# Side-chain replacements in a minibinder for a DUF507 protein

The target was a DUF507-containing protein from Nitrospirota, possibly a single domain of it.

Target sequence: MRVPKSWLPIIAKKIVSRIVSGGLVESKVPINELFRQTEALLYDELTVEDRLADEVRQILKSFDGEIERKRLDYKALFDMTKRRLIKERNIVI

Starting binder sequence: MSNKKKKEKIKESLKIASKFLRKAARKQWDKYEDTFEKEKKKGDDDPDEIEALEEEFIDKFVDAYLYYLLIIILRLLILQDFSND

Here is the predicted structure of the unmutated complex.
Amino acid sequence: MRVPKSWLPIIAKKIVSRIVSGGLVESKVPINELFRQTEALLYDELTVEDRLADEVRQILKSFDGEIERKRLDYKALFDMTKRRLIKERNIVI
Amino acid sequence: MSNKKKKEKIKESLKIASKFLRKAARKQWDKYEDTFEKEKKKGDDDPDEIEALEEEFIDKFVDAYLYYLLIIILRLLILQDFSND
Repeated sequence: MRVPKSWLPIIAKKIVSRIVSGGLVESKVPINELFRQTEALLYDELTVEDRLADEVRQILKSFDGEIERKRLDYKALFDMTKRRLIKERNIVI
Repeated sequence: MSNKKKKEKIKESLKIASKFLRKAARKQWDKYEDTFEKEKKKGDDDPDEIEALEEEFIDKFVDAYLYYLLIIILRLLILQDFSND
């Protein structure tokens, strides 16, 4: 699932404010630092699939001469490599 | 096991849980994602209307992903709890 990157700071502020104003927890760090760290974790969590796809492309780039020469199915190789990395790293997409 | 190692195990468990909750919340969001993209592409490039539409759909996203977002914050706050002890 992807959302616009510009949404992340807004989402982070809304959920942090809800937890803090709801009295669920007391933050020991300044509220601005909590917002920044929440935004960073959201970015990491919501970009996992994009970063994985970029990594698969980098792996396959080292074989692009063979792929072209043998006319291999790039999409099939991409999907297989992606699935292997997901399994290897225990990634949930 | 030291408190730092306990924190790291708890962080890793919450990281796995947050990924599971993100996947579970995706079904709730699917209803709104297509609608948002259609409204955005209606040929209306008015920045104020786009901004108002985004505000509406950000709230829908937060509600759909509420528990996933809560787990993300818990991952940060676990570090605070162990640091305070």

All structures and effects described here are a model's predictions, plausible but not verified by measurement.

## Around target Val92 and Trp7

The first variant changed binder arginine 22 to methionine and phenylalanine 57 to isoleucine. Arg22, in the first helix, had hydrogen-bonded to the backbone of target Val92, while Phe57, in the second, had rested on target Trp7. The prediction was a regression from the starting design, which remained the current lead. Met22 made no lasting contact, and Ile57 still met Trp7. Either the lost bond or the lost aromatic ring could have been responsible.

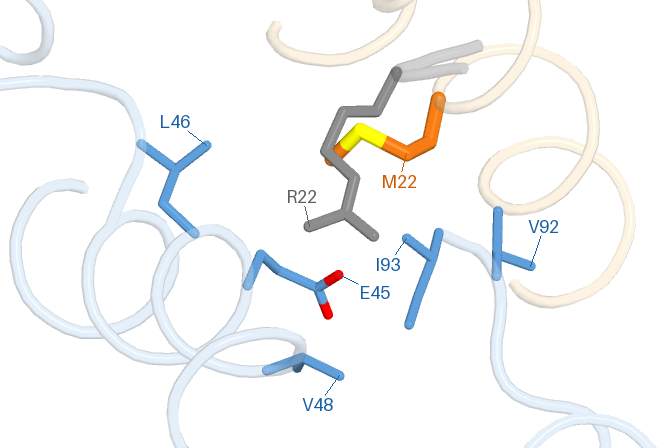
Arginine 22 to methionine near target Glu45, Val92 and Ile93, with the old side chain gray, the new one orange and target residues blue. In every panel, a dashed line is a polar contact in that particular model; some don't hold up in repeat predictions, and the text doesn't count them.

Next came binder tryptophan 29 to phenylalanine and leucine 76 to phenylalanine. Trp29 had touched target Trp7, and Leu76 had lain against target Leu34, Gln37, Thr38 and Leu41. The pair weakened predicted binding and was dropped. Phe29 reached target Arg2, Pro4 and Trp7, but Phe76 kept only Leu41, and binder Arg75 lost its salt bridge to target Glu45. Poorer packing at the end of the second helix may have contributed.

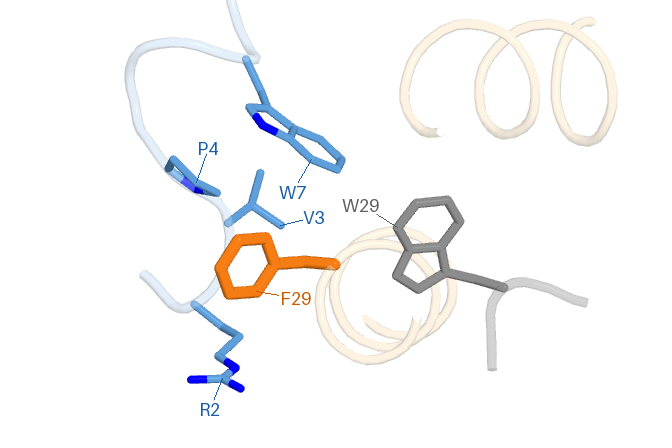
Tryptophan 29 to phenylalanine beside target Arg2, Val3, Pro4 and Trp7, with the old binder laid onto the new pose.

Another variant changed binder glutamate 54 to glycine and aspartate 63 to isoleucine, both in the second helix. Glu54 had grazed target Trp7, and Asp63 had formed a salt bridge with target Arg18. Binding was predicted to be far looser than in the current lead, and the variant was discarded. It could not be placed reliably on the target. Glycine may have destabilized the helix, or isoleucine may have left Arg18 without a needed countercharge.

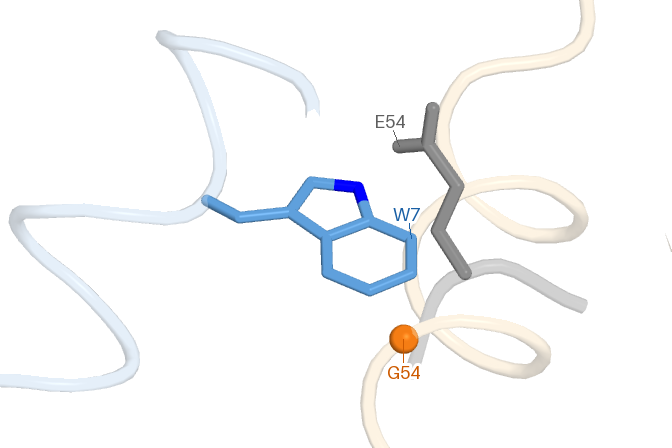
Glutamate 54 to glycine near target Trp7, with the variant laid onto the earlier pose.

Binder phenylalanine 36 to methionine was paired with isoleucine 58 to valine. Both original residues had touched target Trp7, and Ile58 also met target Ile10 and Lys14. These replacements would probably compromise binding, so neither was kept. Met36 lost steady contact and the shorter Val58 no longer reached Ile10, suggesting that this patch had become underfilled.

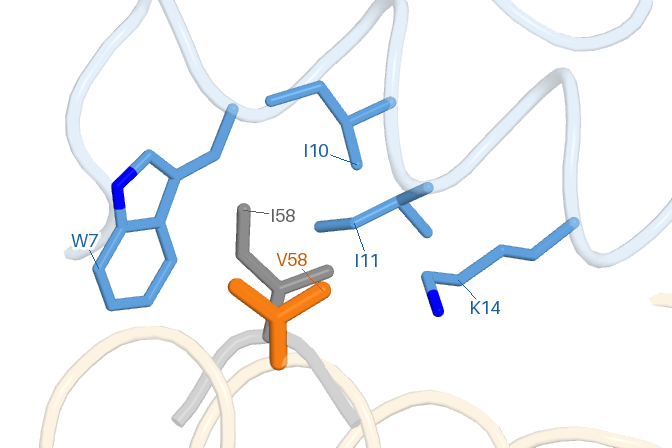
Isoleucine 58 to valine among target Trp7, Ile10, Ile11 and Lys14.

Binder lysine 19, against target Val92, became isoleucine, and tyrosine 68, against target Glu45, became leucine. The model indicated no real change from the current lead, which stayed in place. Both new residues kept those partners, although binder Arg22 lost its hydrogen bond. Plain hydrocarbon contact apparently sufficed at these positions.

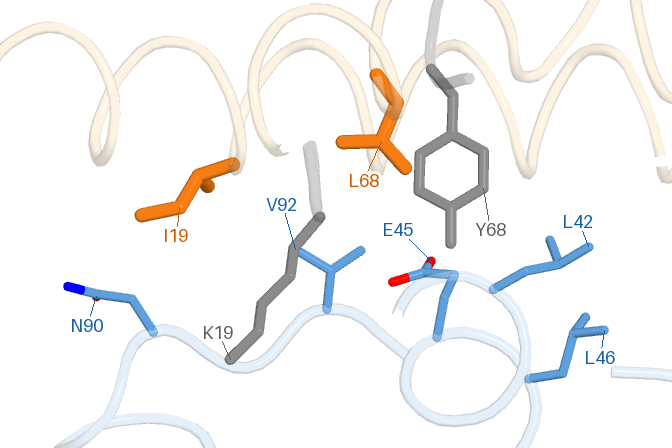
Lysine 19 to isoleucine and tyrosine 68 to leucine near target Leu42, Glu45 and Val92.

In the binder's first helix, tryptophan 29 to valine accompanied glutamate 33 to tryptophan. Trp29 had rested on target Trp7, whereas Glu33 had only brushed target Arg2. The pair strengthened predicted binding and became the current lead. Val29 withdrew from the interface, while Trp33 spread across target Arg2, Val3, Pro4 and Trp7. A large ring one helical turn along probably covered this patch better. Target Glu45 also exchanged its salt bridge with binder Arg75 for one with Arg26.

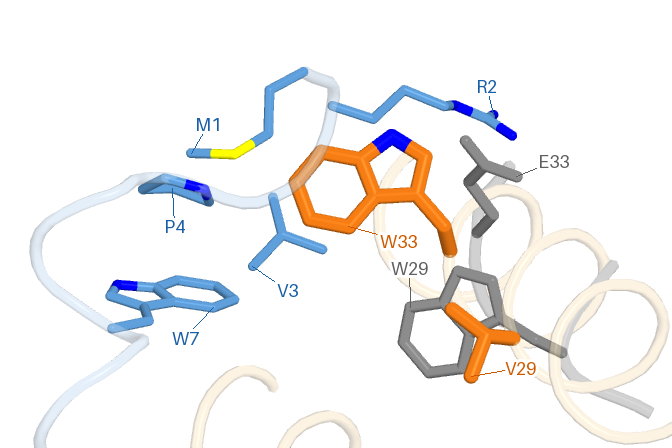
Glutamate 33 to tryptophan and tryptophan 29 to valine beside target Arg2, Val3, Pro4 and Trp7.

## The helical face and its polar edges

On this background, binder phenylalanine 36 became tryptophan and leucine 70 became isoleucine. Phe36 had touched target Trp7, and Leu70 had touched target Ile19 and Leu24. Binding was likely looser than in the current lead, and the pair was rejected. Both kept their partners, but binder Phe57, Ile58 and Leu66 lost contact with target Val3, Ile11 and Ile19, respectively. The larger ring or the altered branching may have disturbed neighboring packing.

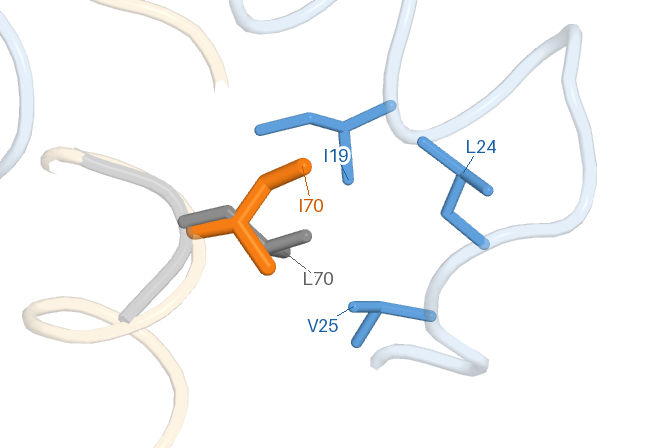
Leucine 70 to isoleucine beside target Ile19, Leu24 and Val25.

Binder arginine 22 to lysine was combined with glutamine 80 to leucine. Arg22 now lay against target Glu45 and Val92, forming a salt bridge and a backbone hydrogen bond, respectively. Gln80, in the binder's strand, had skimmed target Val29. Binding would probably be unaffected, and the current lead stood. Lys22 reproduced arginine's interactions, as might be expected of another long, positive side chain, and Leu80 found no stable partner.

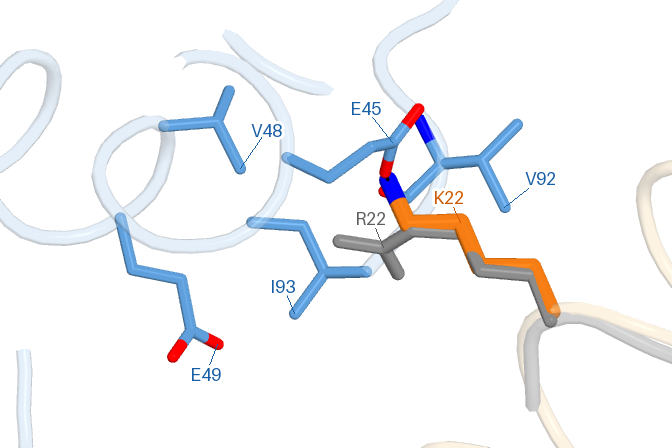
Arginine 22 to lysine near target Glu45, Glu49 and Val92.

The following variant changed binder glutamate 54 to arginine and aspartate 59 to histidine. Glu54 had leaned on target Trp7, and Asp59 had formed a salt bridge with target Lys14. The computed result was essentially no change, so the current lead was retained. Arg54 still met Trp7, while His59 made no steady contact. Neither negative charge seemed essential.

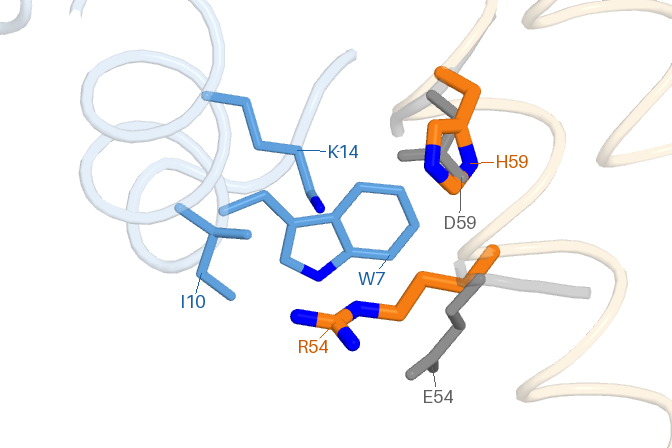
Glutamate 54 to arginine and aspartate 59 to histidine near target Trp7, Ile10 and Lys14.

Binder serine 83, a loop residue with no regular target partner, was changed to lysine. This left predicted binding unchanged and was not adopted. Lys83 also stayed clear of the target, which probably explained the indifference.

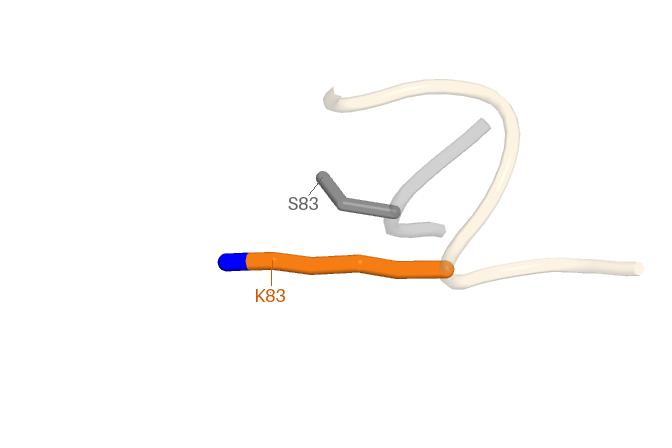
Serine 83 to lysine, with no target residue close enough to draw.

Binder glutamate 54 to asparagine came with leucine 66 to isoleucine. Glu54 had touched target Trp7, and Leu66 had touched target Arg18 and Ile19. Binding was likely on par with the current lead, which was kept. Both replacements preserved those contacts, although binder Trp33 lost Trp7. Their similar size to the originals may have made them tolerable.

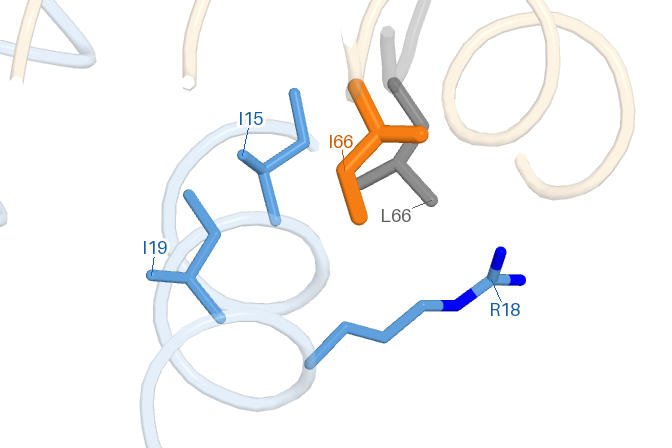
Leucine 66 to isoleucine beside target Ile15, Arg18 and Ile19.

## From target Trp7 to the binder's tail

Binder phenylalanine 36, on target Trp7, became tyrosine, and leucine 77, a loop residue on target Val25, became asparagine. These replacements would probably improve binding, and the variant became the current lead. Tyr36 stayed against Trp7, while Asn77 hydrogen-bonded to target Lys28. A polar amide may have suited this loop better than leucine, though neither replacement was tested alone.

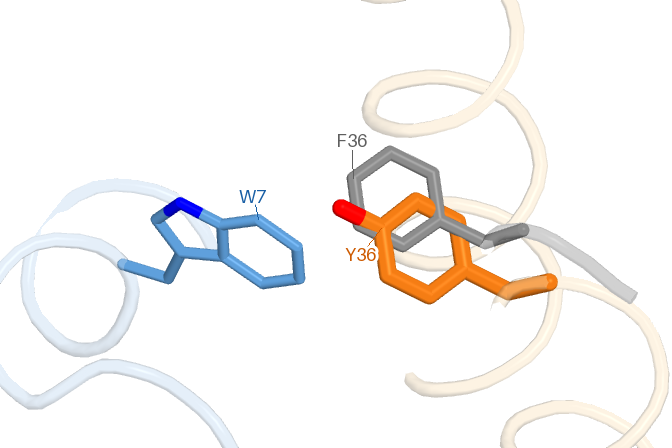
Phenylalanine 36 to tyrosine beside target Trp7.

Binder leucine 69 to valine shortened a second-helix residue that had lain against target Ile15, Leu41 and Leu42. The prediction showed no change from the current lead, and leucine was retained. Val69 met target Ile15, Ile19 and Thr38, while binder Tyr65 and Tyr68 picked up Leu42 and Leu41. These neighbors apparently compensated.

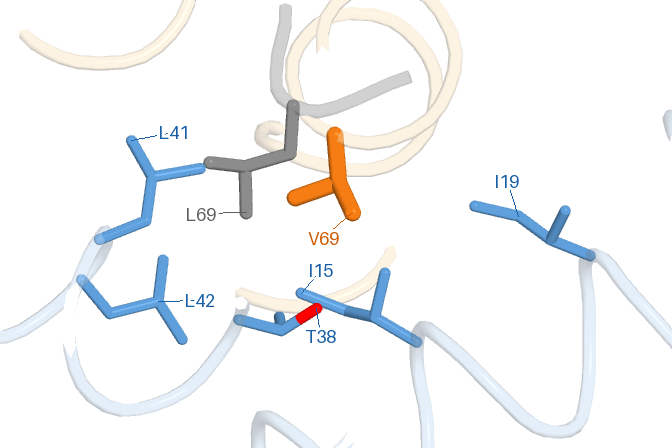
Leucine 69 to valine among target Ile15, Ile19, Thr38, Leu41 and Leu42.

Binder aspartate 30 to glutamine was paired with leucine 79 to isoleucine. Asp30 had grazed target Met1, and Leu79, in the strand, had packed against target Ile19, Ser27 and Leu34. The pair left predicted binding about the same and was set aside. Gln30 still grazed Met1, but Ile79 lost steady contact, and binder Leu76 gained target Leu41. The contacts did not explain why losing Leu79's packing cost so little.

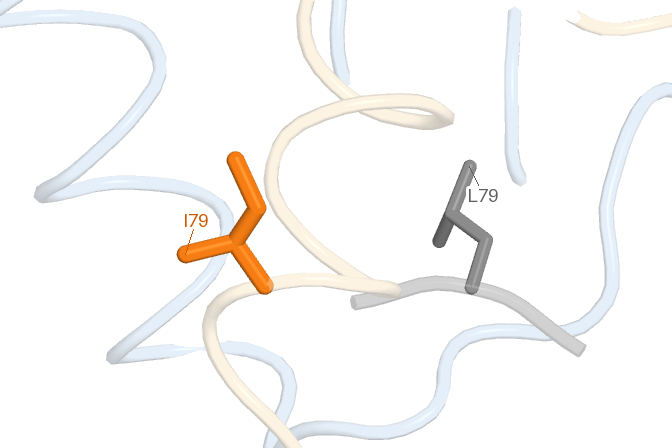
Leucine 79 to isoleucine, with the old binder laid onto the new pose and no target residue close enough to draw.

Binder glutamine 80 was then changed to aspartate. By now Gln80 lay against target Lys28 and shared a backbone hydrogen bond with target Glu26. Binding was likely comparable to that of the current lead, which stood. Asp80 held neither contact, suggesting that this part of the strand contributed little.

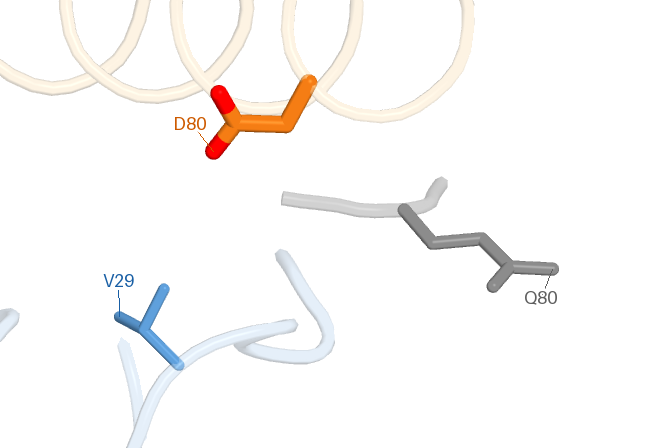
Glutamine 80 to aspartate near target Val29, with the old binder laid onto the new pose.

## Around target Leu34 and Glu45

Binder arginine 26 to lysine accompanied isoleucine 73 to phenylalanine. Arg26 had formed salt bridges with target Glu45 and Glu49, and Ile73 had touched target Leu34. The pair would probably improve binding, and it was carried forward as the current lead. Lys26 gave up those bridges and rested on target Ile93, while Phe73 extended across target Leu34, Gln37, Thr38 and Leu41. The ring plausibly filled this surface better, although its effect was not isolated.

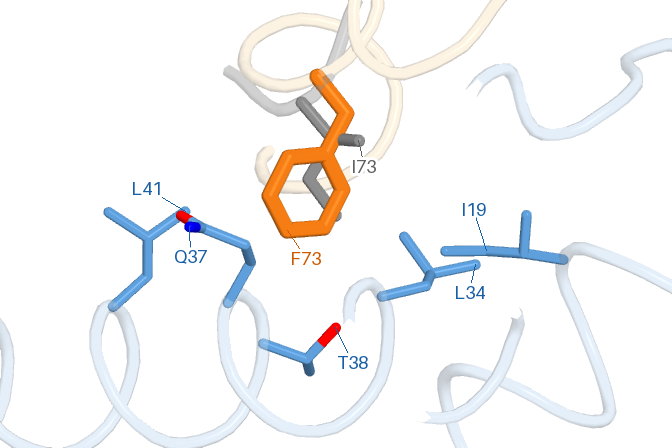
Isoleucine 73 to phenylalanine among target Ile19, Leu34, Gln37, Thr38 and Leu41.

Binder arginine 22 to leucine altered a residue that had packed against target Glu45 and Val92, with a salt bridge to the former. This was a predicted improvement and became the current lead. Leu22 kept the packing without the charge. Binder Lys26 gained packing and a backbone hydrogen bond with Glu45, binder Lys19 met Val92, and binder Tyr65 lost Glu45. A compact nonpolar side chain may have fitted here better than the more flexible arginine, lysine or methionine, particularly with Lys26 nearby.

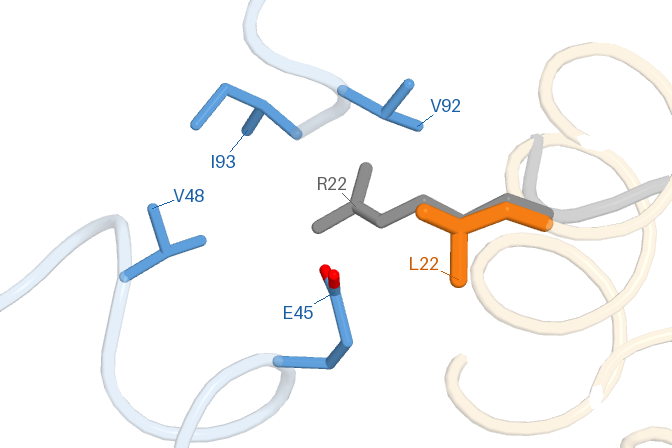
Arginine 22 to leucine near target Glu45, Val48, Val92 and Ile93.

Binder leucine 66 became threonine and leucine 76 became phenylalanine. Leu66 had touched target Arg18, while Leu76 no longer had a regular partner. The pair left predicted binding unchanged and was not kept. Thr66 still met Arg18, and Phe76 stayed off the target. Position 76 had apparently become peripheral, with binder Phe73 covering its original partners.

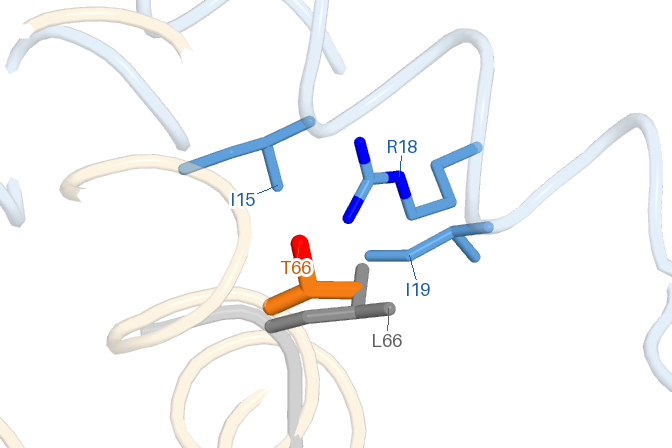
Leucine 66 to threonine beside target Ile15, Arg18 and Ile19.

Binder leucine 21, a first-helix residue without steady target contact, was changed to alanine. Binding was predicted to be far looser than in the current lead, and the variant was discarded. Ala21 made no lasting contact either, but the pose shifted. Binder Leu22 lost target Val92, and binder Lys19 engaged target Glu45 in place of Lys26. Leu21 may have supported the binder's own fold, holding the contact residues in position.

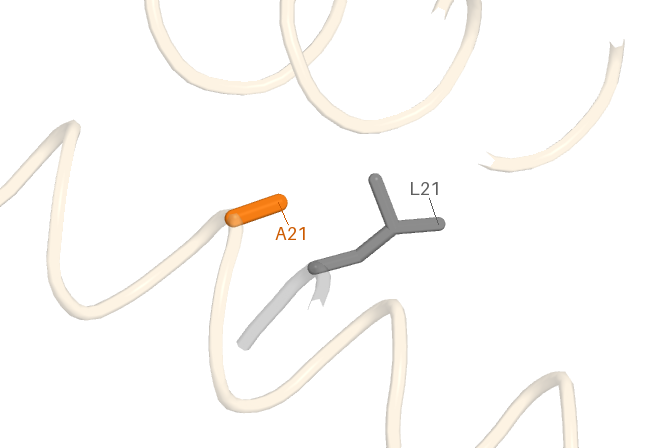
Leucine 21 to alanine, with no target residue close enough to draw.

## What the predictions favor

The best design carried Leu22, Lys26, Val29, Trp33, Tyr36, Phe73 and Asn77. It was predicted to bind far better than the starting design, with a confidently modelled interface.

Final binder sequence: MSNKKKKEKIKESLKIASKFLLKAAKKQVDKYWDTYEKEKKKGDDDPDEIEALEEEFIDKFVDAYLYYLLIIFLRLNILQDFSND

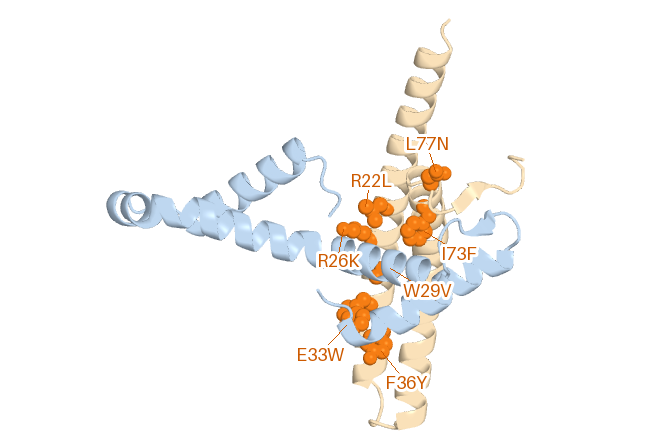
The final complex, with the target pale blue, the binder pale orange and side chains that differ from the start as orange spheres.

The predictions favored aromatic cover around target Trp7, supplied by binder Trp33, Tyr36 and Phe57 together with Ile58. Nonpolar binder residues at 61, 62, 69 and 70 covered target Ile11, Ile15, Ile19 and Leu42, and a ring at 73 spanned target Leu34 to Leu41. Beside target Glu45 and Val92, the favored arrangement was leucine at binder position 22, with lysine at 26 supplying a salt bridge. In the tail, binder Asn77 offered a hydrogen bond to target Lys28, while positions 80 and 83 tolerated change.

The clearest thing to avoid was trimming binder Leu21, even though it lay outside the interface. Glycine at 54 combined with loss of the Asp63 salt bridge to target Arg18 was also strongly disfavored. Methionine or tryptophan at 36, isoleucine at 57 or 70, and valine at 58 warranted caution, although each appeared only alongside another replacement.